# Mutating a nanobody against a Bacillaceae HIT domain-containing protein

The target is a HIT domain-containing protein from Bacillaceae.

Target sequence: MPLPIRKYEDEQTIAFLDIQPIRPGHMLVIPKRHREALYTLGEQEYIDVMKAVRLLSKQVNNTLRPKKVGVAIAGFDQAHLHVHIVPMHAYHDLTSSKYLDKSIAVAKEEELLTMKQLLAMNK

Starting nanobody: QLQLVESGGGLVQAGGSMRLSCAASRNTRGDIVGWHRQAPGKQRELVAKIYYDDTDYADSVKGRFTISRDNTKNTVYLQMNSLKVEDTAVYYCAALDLPANRLYWGQGTQVTVSS

Structure prediction before any mutation:
């Protein structure tokens, strides 16, 4: 199983590529401190997390040119807050049943490294 | 199914130029096509990419390398100028088919820059 590949990190926030991506470039943004929901973040934590989401969404849009960059928070089965950034090509990419039932193939480490490098080529 | 075949590698002196070709089995305009390189003992590095008409480069090659395509020949090129010894590597062509969520690789071509 490939290790998570970090794309972004600051003092309060980490982002990494999902190893079972709905679409190439599917990314997760999390606070470093354990927080279970968006509305449990302190004000500065919220600002920092959402600044990272905005920055990374712009990079995904410019690099991959999806029809739309989707942002979602769910996680009925996750104790730690995850903000999903999904390069959407169809409306139901945000509600992907394959992602929810974990039937998406685990990405190879090489594929994740390539995506990290593509996103890092800043435009 | 996408097949990629690189060509054009070889030995070149520092300061020289070389052009690599990546012939594809179909048109790759809608794919993200990149040139990657891997020197012995190092991680594979993306050096240039093209997506439709947009091009981007790694800082280490910016100004020296140019990626381009000829859609009538299904071929993507990497023009490498002002070559340095540190450009020595196996160069790979790769294409990311976004709708299929598939990454395809060529077999690579060796570029050796001698001082």
């Amino acid at each position: 199983m490939p290790l998570p590949i970090r794309k972004y990190e600051d003092e309060q926030t980490i982002a990494f590529l999902d190893i079972q991506p709905i679409r190439p470039g599917h990314m997760l943004v999390i606070p470093k401190r354990h927080r279970e929901a968006l509305y449990t973040l302190g004000e500065q934590e919220y600002i920092d997390v959402m600044k990272a989401v905005r920055l990374l969404s712009k990079q995904v849009n410019n690099t991959l040119r999806p029809k739309k960059v989707g942002v979602a928070i769910a996680g009925f089965d996750q104790a730690h807050l995850h903000v999903h950034i999904v390069p959407m090509h169809a409306y139901h990419d945000l509600t992907s049943s394959k992602y929810l039932d974990k039937s998406i193939a685990v990405a190879k480490e090489e594929e994740l490294l390539t995506m990290k490098q593509l996103l890092a080529m800043n435009k | 199914q996408l097949q990629l075949v690189e060509s054009g590698g070889g030995l070149v002196q520092a300061g020289g130029s070389m052009r690599l070709s990546c012939a594809a089995s179909r048109n790759t305009r809608g794919d993200i096509v990149g040139w990657h390189r891997q020197a012995p003992g190092k991680q594979r590095e993306l050096v240039a990419k093209i997506y439709y008409d947009d091009t981007d480069y790694a800082d280490s090659v910016k100004g020296r390398f140019t990626i381009s395509r000829d859609n009538t020949k299904n071929t993507v090129y990497l023009q490498m100028n002002s070559l340095k010894v540190e450009d020595t590597a196996v160069y790979y062509c790769a294409a990311l088919d976004l709708p299929a969520n598939r990454l395809y690789w060529g077999q690579g071509t060796q570029v050796t820059v001698s001082s």

All structures and binding effects here are computed, so experiments might show something different.

## p.Asp56Thr and p.Leu98Val

Together, p.Asp56Thr in CDR2 and p.Leu98Val in CDR3 (numbered sequentially along the chain) are predicted to be harmless. Threonine keeps aspartate's contact with target Met121, while the shorter valine rests against target Leu64 instead of Pro24. Trading one nonpolar contact for another brings no apparent advantage, and the starting design remains the parent.

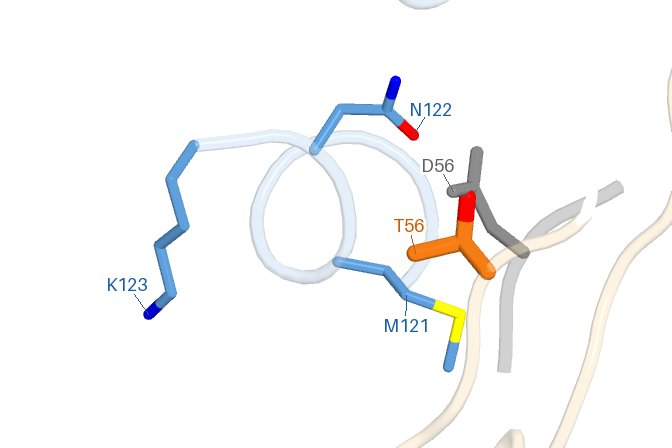
The p.Asp56Thr site, with the old side chain gray, the new one orange, and target Met121, Asn122 and Lys123 blue. Dashes in these pictures mark polar contacts in a single prediction; the description keeps to bonds found in a majority of the models.

## p.Tyr51Leu and p.Thr55Pro

With p.Tyr51Leu and p.Thr55Pro in CDR2, computed binding goes up. Leucine keeps tyrosine's contact with target Arg65 but loses the packing and backbone hydrogen bond at target Leu64. Neither residue at binder position 55 steadily touches the target, though binder Pro99 gains a backbone hydrogen bond to target Arg23. The contacts hardly explain the gain; proline may stiffen CDR2 usefully. This mutant becomes the parent.

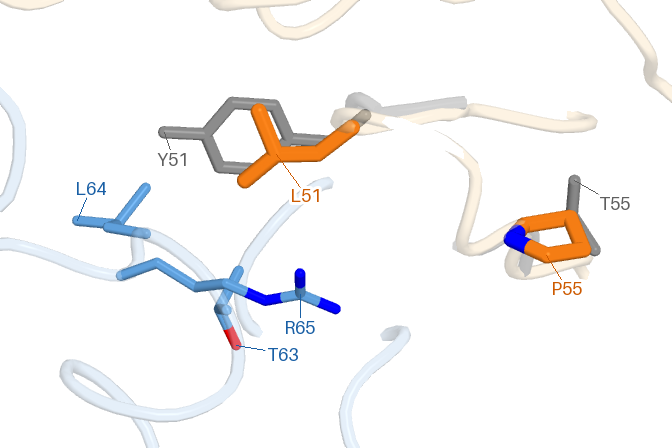
The p.Tyr51Leu and p.Thr55Pro sites, with target Thr63, Leu64 and Arg65.

## p.Leu98Ile and p.Pro99Lys

The CDR3 pair p.Leu98Ile and p.Pro99Lys is expected to leave affinity about the same. Isoleucine meets target His89, whereas leucine lies against Pro24 and Leu64. Lysine loses proline's backbone hydrogen bond to target Arg23 and only grazes that like-charged residue. The parent stays.

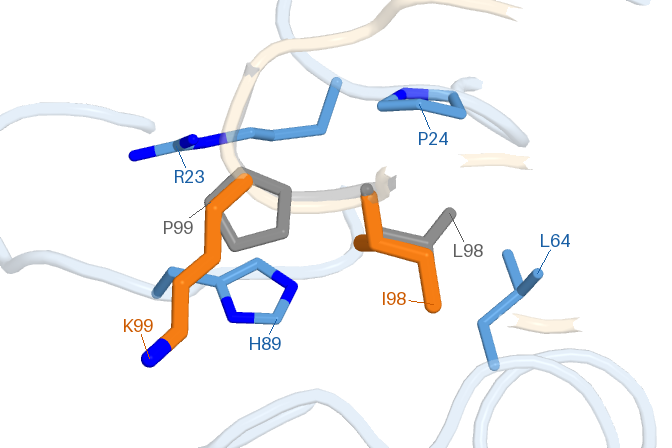
The p.Leu98Ile and p.Pro99Lys sites, with target Arg23, Pro24, Leu64 and His89.

## p.Arg29Tyr and p.Leu51Tyr

Combining p.Arg29Tyr in CDR1 with the reversion p.Leu51Tyr makes little difference to computed binding. Binder position 29 has no steady contact either way. Tyr51 regains its hydrogen bond to the target Leu64 backbone, while binder Pro99 loses its bond to target Arg23. Position 51 thus seems to accept either side chain, and the parent is unchanged.

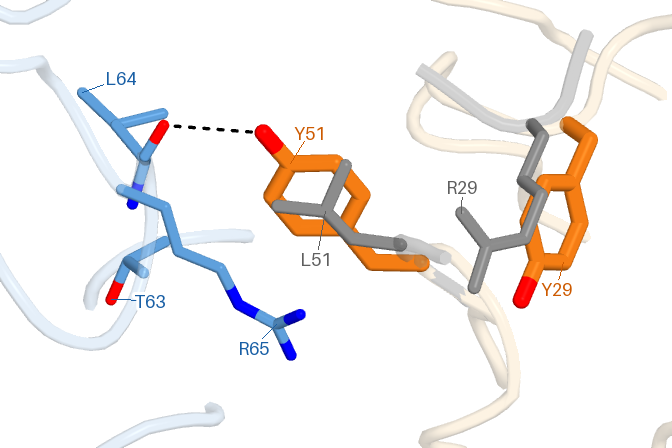
The p.Leu51Tyr and p.Arg29Tyr sites, with target Thr63, Leu64 and Arg65.

## p.Asn101Tyr and p.Arg102Pro

In CDR3, p.Asn101Tyr with p.Arg102Pro is predicted to improve binding. Asparagine reaches only target Pro24, but tyrosine spans Pro21, Pro24, Ala107 and Glu111. Aromatic rings stack well against prolines, which plausibly explains the fit. Binder Pro102 merely brushes target Glu111, yet it may shape the loop, since neighboring Leu103 gains a backbone hydrogen bond to that glutamate. Either mutation could contribute, and both are carried forward.

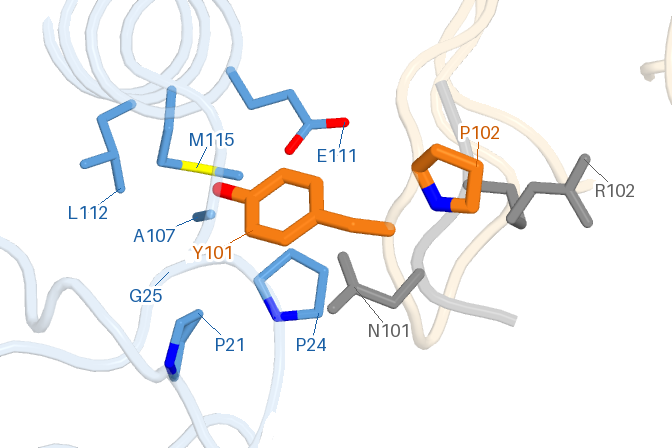
The p.Asn101Tyr and p.Arg102Pro sites, with target Pro21, Pro24, Ala107 and Glu111.

## p.Leu96Phe and p.Tyr101His

Introducing p.Leu96Phe and p.Tyr101His into CDR3 is expected to hurt. Phenylalanine keeps leucine's contact with target Pro24 and adds Glu111, Thr114, Met115 and Leu118. Histidine, however, retains only Pro24 among tyrosine's partners. The smaller ring may cost more than phenylalanine adds, or phenylalanine may crowd the interface. Neither is kept.

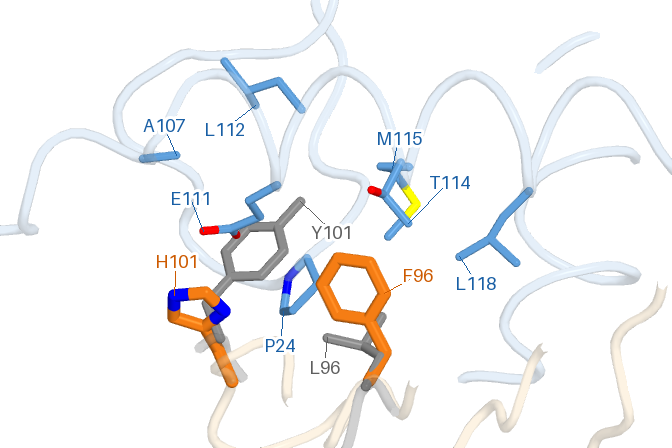
The p.Tyr101His and p.Leu96Phe sites, with target Pro24, Glu111, Thr114, Met115 and Leu118.

## p.Pro99Asp and p.Tyr101Val

With p.Pro99Asp and p.Tyr101Val, computed binding goes down sharply. The mutant cannot be placed reliably on the target, so its contacts are unknown. In the parent, Pro99 lies against target Arg23 and His89, and Tyr101 covers a patch that valine is probably too short to span. The parent stands.

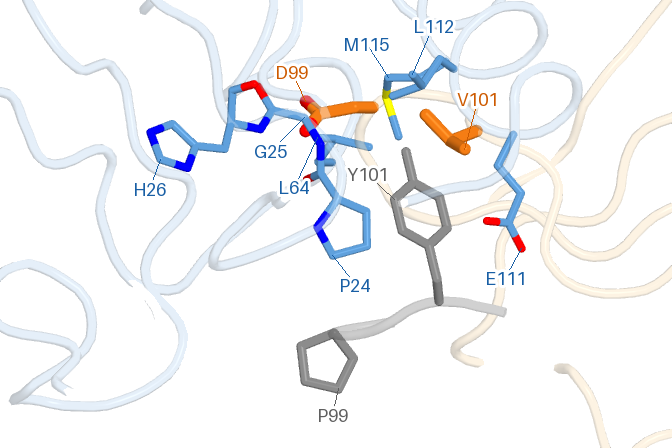
The p.Tyr101Val and p.Pro99Asp mutant laid onto the parent's pose, with target Pro24, Leu64 and Glu111.

## p.Leu96Lys and p.Leu98Val

Pairing p.Leu96Lys with p.Leu98Val is predicted to impair binding severely. The parent's leucines touch target Pro24 and Leu64, respectively, and no trustworthy arrangement emerges for the mutant. Because Val98 is tolerated in an earlier mutant, the likelier cause is lysine's charge in nonpolar surroundings. Both mutations are dropped.

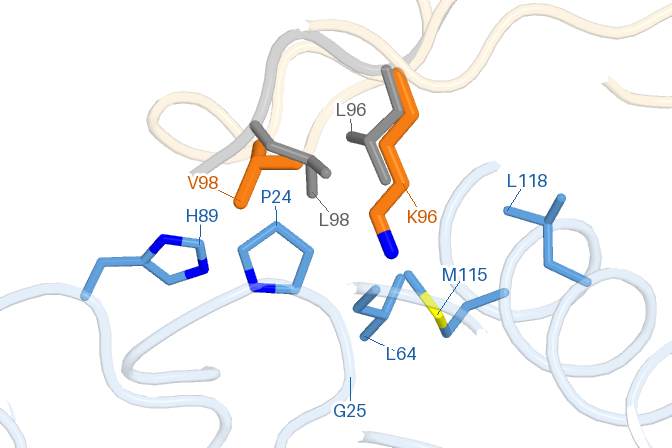
The p.Leu98Val and p.Leu96Lys mutant laid onto the parent's pose, with target Pro24, Leu64, Met115 and Leu118.

## p.Leu98Ile and p.Pro99Tyr

The combination of p.Leu98Ile and p.Pro99Tyr is expected to enhance affinity. Binder residue 98 shifts from target Leu64 to His89. Tyrosine, like proline, touches His89, but replaces packing against target Arg23 with a backbone hydrogen bond. In CDR2, Lys49 gains contact with target Met121 and a hydrogen bond to Asn122, while binder Tyr52 reaches target Arg65. The pair may seat the whole nanobody better, and this mutant becomes the parent.

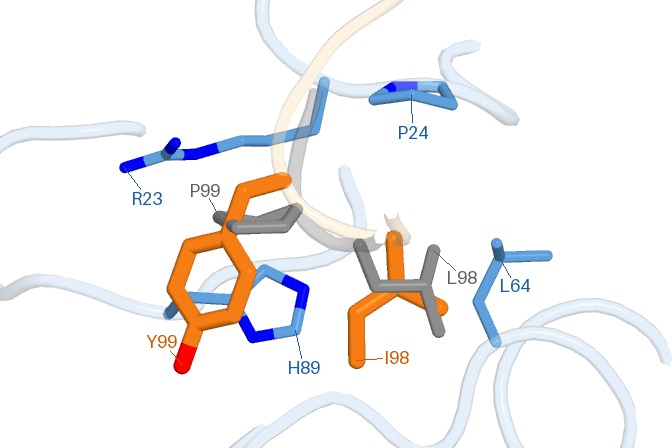
The p.Pro99Tyr and p.Leu98Ile sites, with target Arg23, Pro24, Leu64 and His89.

## p.Ile98Leu and p.Leu103Gln

Together, p.Ile98Leu and p.Leu103Gln in CDR3 are predicted to be harmful. Glutamine preserves the contacts with target Glu111 and Thr114 and adds a hydrogen bond to Thr114. Meanwhile, binder Leu98 returns to target Leu64, and binder Lys49 loses target Met121 and Asn122. A new hydrogen bond may not repay the cost of taking a polar group out of water. The parent is retained.

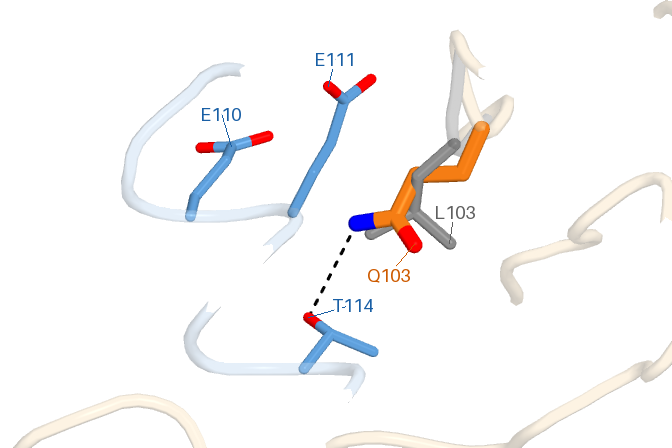
The p.Leu103Gln site, with target Glu110, Glu111 and Thr114.

## p.Ile98Leu and p.Tyr99Glu

After p.Ile98Leu and p.Tyr99Glu, computed binding holds roughly level. Leucine only skims the target, while glutamate keeps the backbone hydrogen bond to target Arg23, forms a salt bridge with it and hydrogen bonds to target His89. These polar contacts may offset the lost packing. The parent does not change.

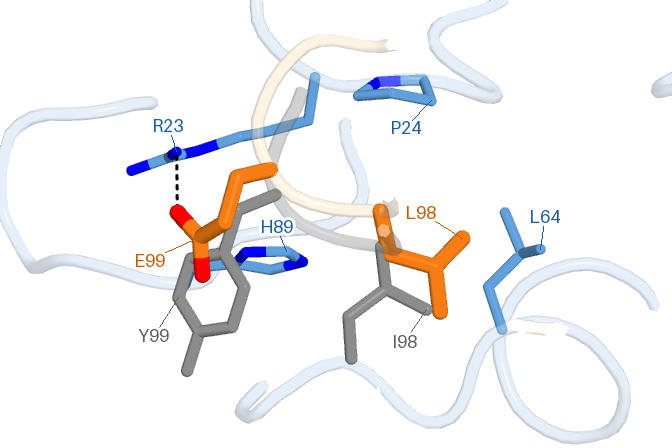
The p.Tyr99Glu and p.Ile98Leu sites, with target Arg23, Pro24, Leu64 and His89.

## p.Ile98Leu and p.Tyr101Ser

Combining p.Ile98Leu with p.Tyr101Ser is expected to reduce affinity greatly. Leucine swaps target His89 for Leu64, and serine touches target Pro24 but misses Pro21, Ala107 and Glu111. Since Leu98 is tolerated beside Glu99, losing the ring at binder position 101 is probably the main cost. The mutant is set aside.

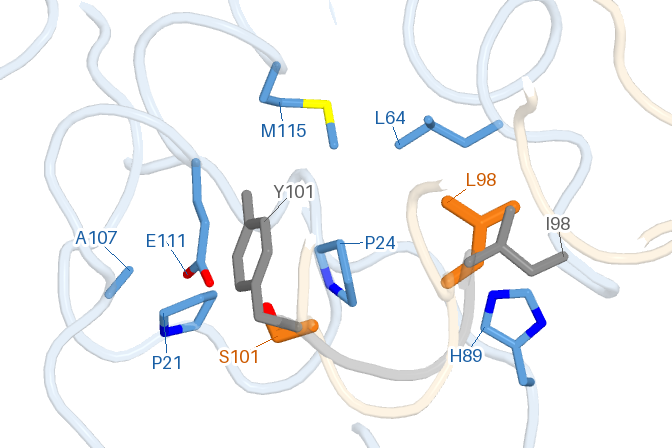
The p.Tyr101Ser and p.Ile98Leu sites, with target Pro21, Pro24, Leu64, His89 and Glu111.

## p.Tyr99Phe and p.Tyr101Asp

The pair p.Tyr99Phe and p.Tyr101Asp is predicted to be very harmful. Phenylalanine reproduces tyrosine's contacts with target Arg23 and His89, whereas aspartate makes no lasting contact. That points to binder Asp101, which lacks a ring and may be repelled by target Glu111. Neither mutation is adopted.

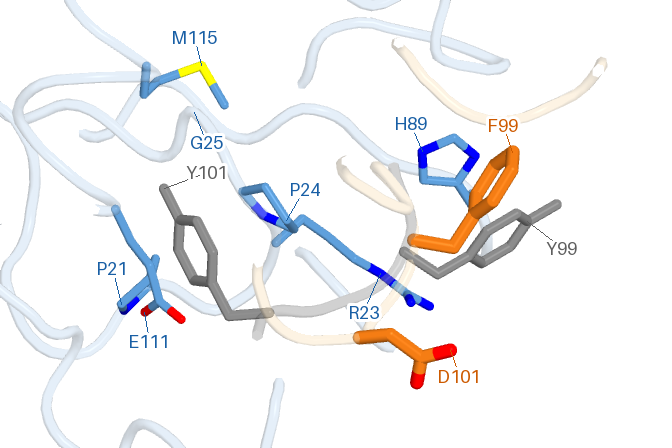
The p.Tyr101Asp and p.Tyr99Phe sites, with target Pro21, Arg23, Pro24, His89 and Glu111.

## p.Lys49Asn and p.Pro102Lys

With p.Lys49Asn and p.Pro102Lys, computed binding falls steeply. The modelled complex is too uncertain to show new contacts. Asparagine may be too short to replace binder Lys49, which lies along target Leu118 and Met121 and hydrogen bonds to Asn122. Removing proline may also loosen CDR3. The two effects cannot be separated, and the parent stays.

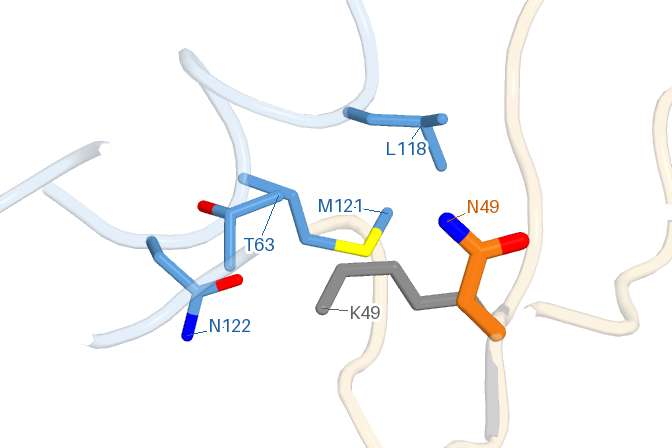
The p.Lys49Asn site laid onto the parent's pose, with target Thr63, Leu118, Met121 and Asn122.

## p.Asp56Ser and p.Tyr99Phe

Making p.Asp56Ser alongside p.Tyr99Phe is predicted to be harmless. Serine stays against target Met121 but loses aspartate's hydrogen bond to Asn122, and phenylalanine keeps the contacts with target Arg23 and His89. Both the lost bond and the binder's Tyr99 hydroxyl look dispensable. With no gain, the parent is kept.

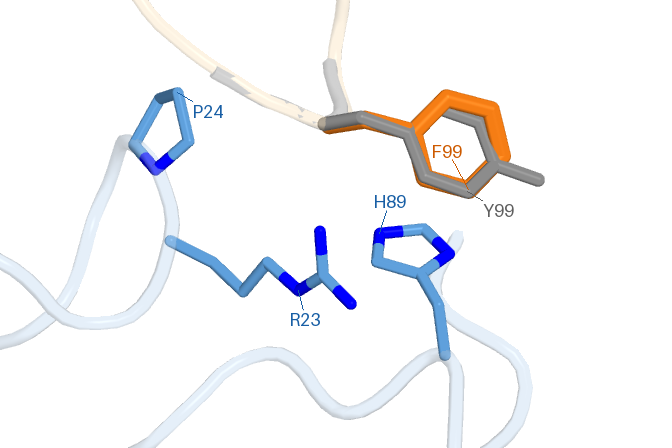
The p.Tyr99Phe site, with target Arg23, Pro24 and His89.

## p.Ile98Leu and p.Tyr101Gly

The mutant carrying p.Ile98Leu and p.Tyr101Gly is expected to have reduced affinity. Leucine meets target Leu64 and makes a backbone hydrogen bond to His89. Glycine, lacking a side chain, scarcely reaches target Pro24 and Glu111, and binder Leu103 loses its backbone bond to Glu111. The missing ring is again the likely cause, though the contacts do not clearly explain why glycine fares better than serine. The parent stands.

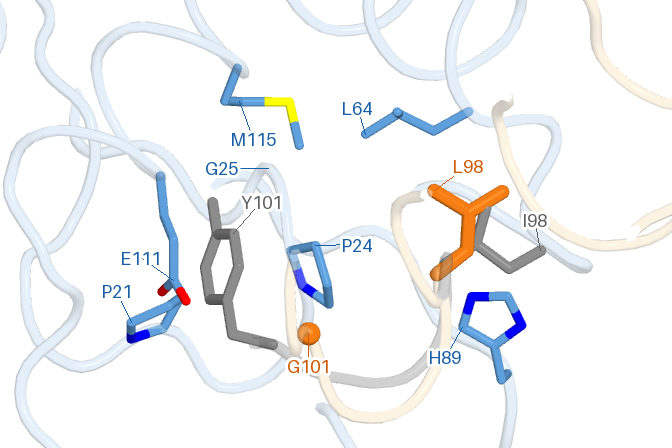
The p.Tyr101Gly and p.Ile98Leu sites, with target Pro24, Leu64, His89 and Glu111.

## p.Tyr57Lys and p.Pro102Val

Together, p.Tyr57Lys in CDR2 and p.Pro102Val in CDR3 are predicted to impair binding. Before and after, these positions only graze target Met121 and Glu111, respectively. Binder Tyr101 gains contacts, but Leu96 leaves target Pro24 and binder Leu103 loses its backbone bond to target Glu111. This fits a loop-shaping role for proline, without excluding a cost from Lys57. Both mutations are discarded.

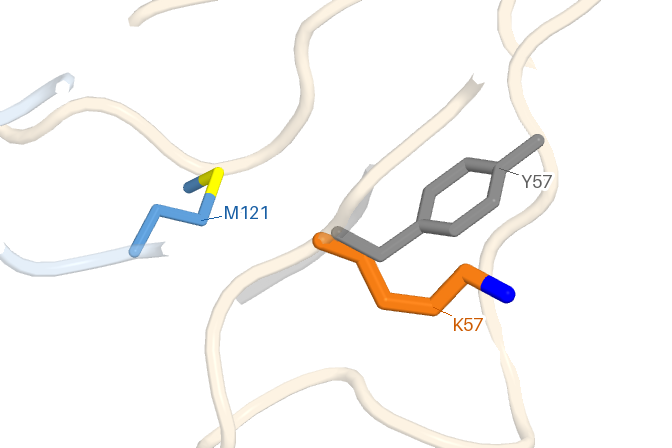
The p.Tyr57Lys site, with target Met121.

## p.Asp97Thr and p.Pro102Tyr

In CDR3, p.Asp97Thr with p.Pro102Tyr is expected to hurt badly. Old and new residues alike make only glancing contact, with target Pro24 and Glu111, respectively. Binder Leu103 again loses its backbone bond, while Lys49 loses its bond to target Asn122 and binder Tyr52 leaves target Arg65. The damage seems indirect, perhaps through loop shape, and the parent is unchanged.

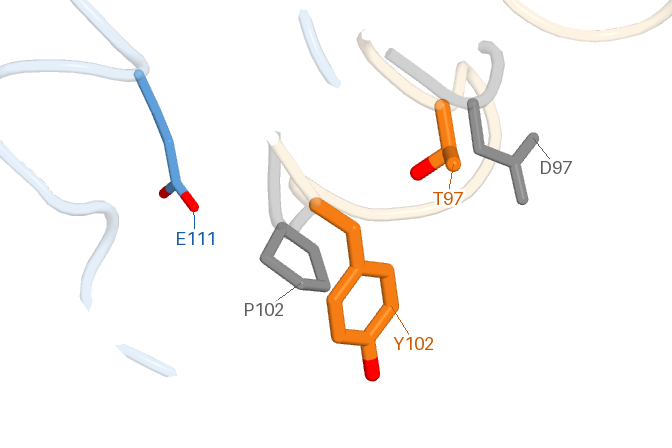
The p.Asp97Thr and p.Pro102Tyr sites, with target Glu111.

## p.Leu96Ile and p.Ile98Asn

With p.Leu96Ile and p.Ile98Asn, computed binding goes down. The positions keep their respective target partners, Pro24 and His89, although binder Lys49 loses its hydrogen bond to target Asn122. The contacts explain little; altered branching at 96 or added polarity at 98 may fit less well. Neither is carried forward.

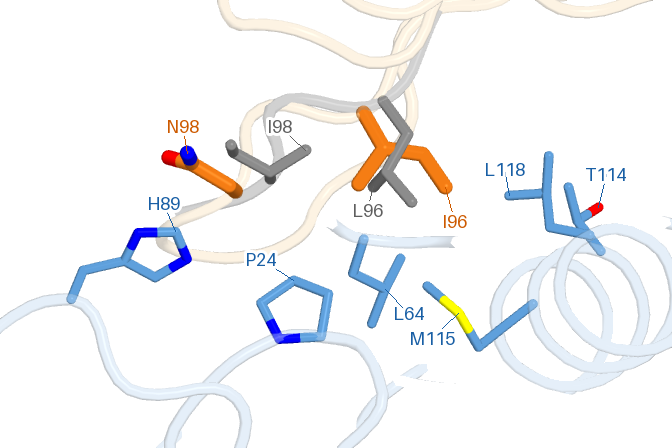
The p.Ile98Asn and p.Leu96Ile sites, with target Pro24, Leu64, His89 and Leu118.

## The resulting design

The best design carries p.Tyr51Leu, p.Thr55Pro, p.Leu98Ile, p.Pro99Tyr, p.Asn101Tyr and p.Arg102Pro. It is predicted to bind far better than the starting nanobody, with a confidently modelled interface.

Final sequence: QLQLVESGGGLVQAGGSMRLSCAASRNTRGDIVGWHRQAPGKQRELVAKILYDDPDYADSVKGRFTISRDNTKNTVYLQMNSLKVEDTAVYYCAALDIYAYPLYWGQGTQVTVSS

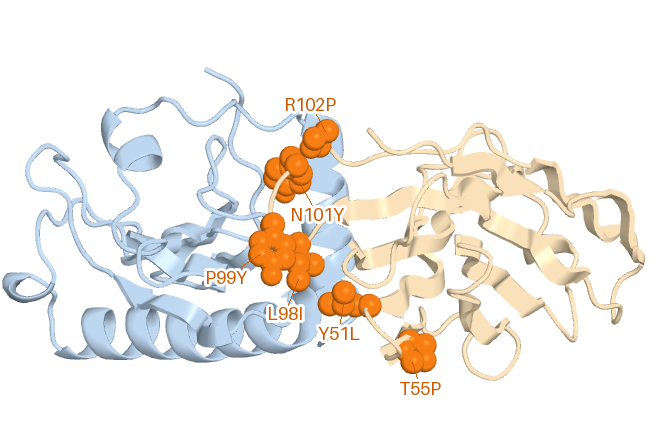
The final complex, with the target pale blue, the binder pale orange and side chains that differ from the start as orange spheres.

## What this target wants from a binder

The predictions favor tyrosine at binder position 101, spread across target Pro21, Pro24, Ala107 and Glu111, followed by a proline that probably positions the backbone of binder Leu103. They also favor aliphatic side chains at binder positions 96, 98 and 103. Position 99, facing target Arg23 and His89, is more permissive: tyrosine, phenylalanine and glutamate perform comparably in the combinations tried.

Outside CDR3, the favored design sets binder Leu46 and Lys49 against target Leu118 and Met121, and pairs binder Asp54 with target Arg65 in a salt bridge. Framework Arg44 and Leu46 make backbone hydrogen bonds to target Gln117. Of these binder residues, only Lys49 is probed by a mutation. Binder positions 51 and 56 appear tolerant.

The predictions argue against smaller or acidic residues at 101, lysine at 96, and replacing Pro102, and they suggest caution about shortening Lys49 or making 98 or 103 polar. Because the mutations come in pairs, each single-position preference remains an inference.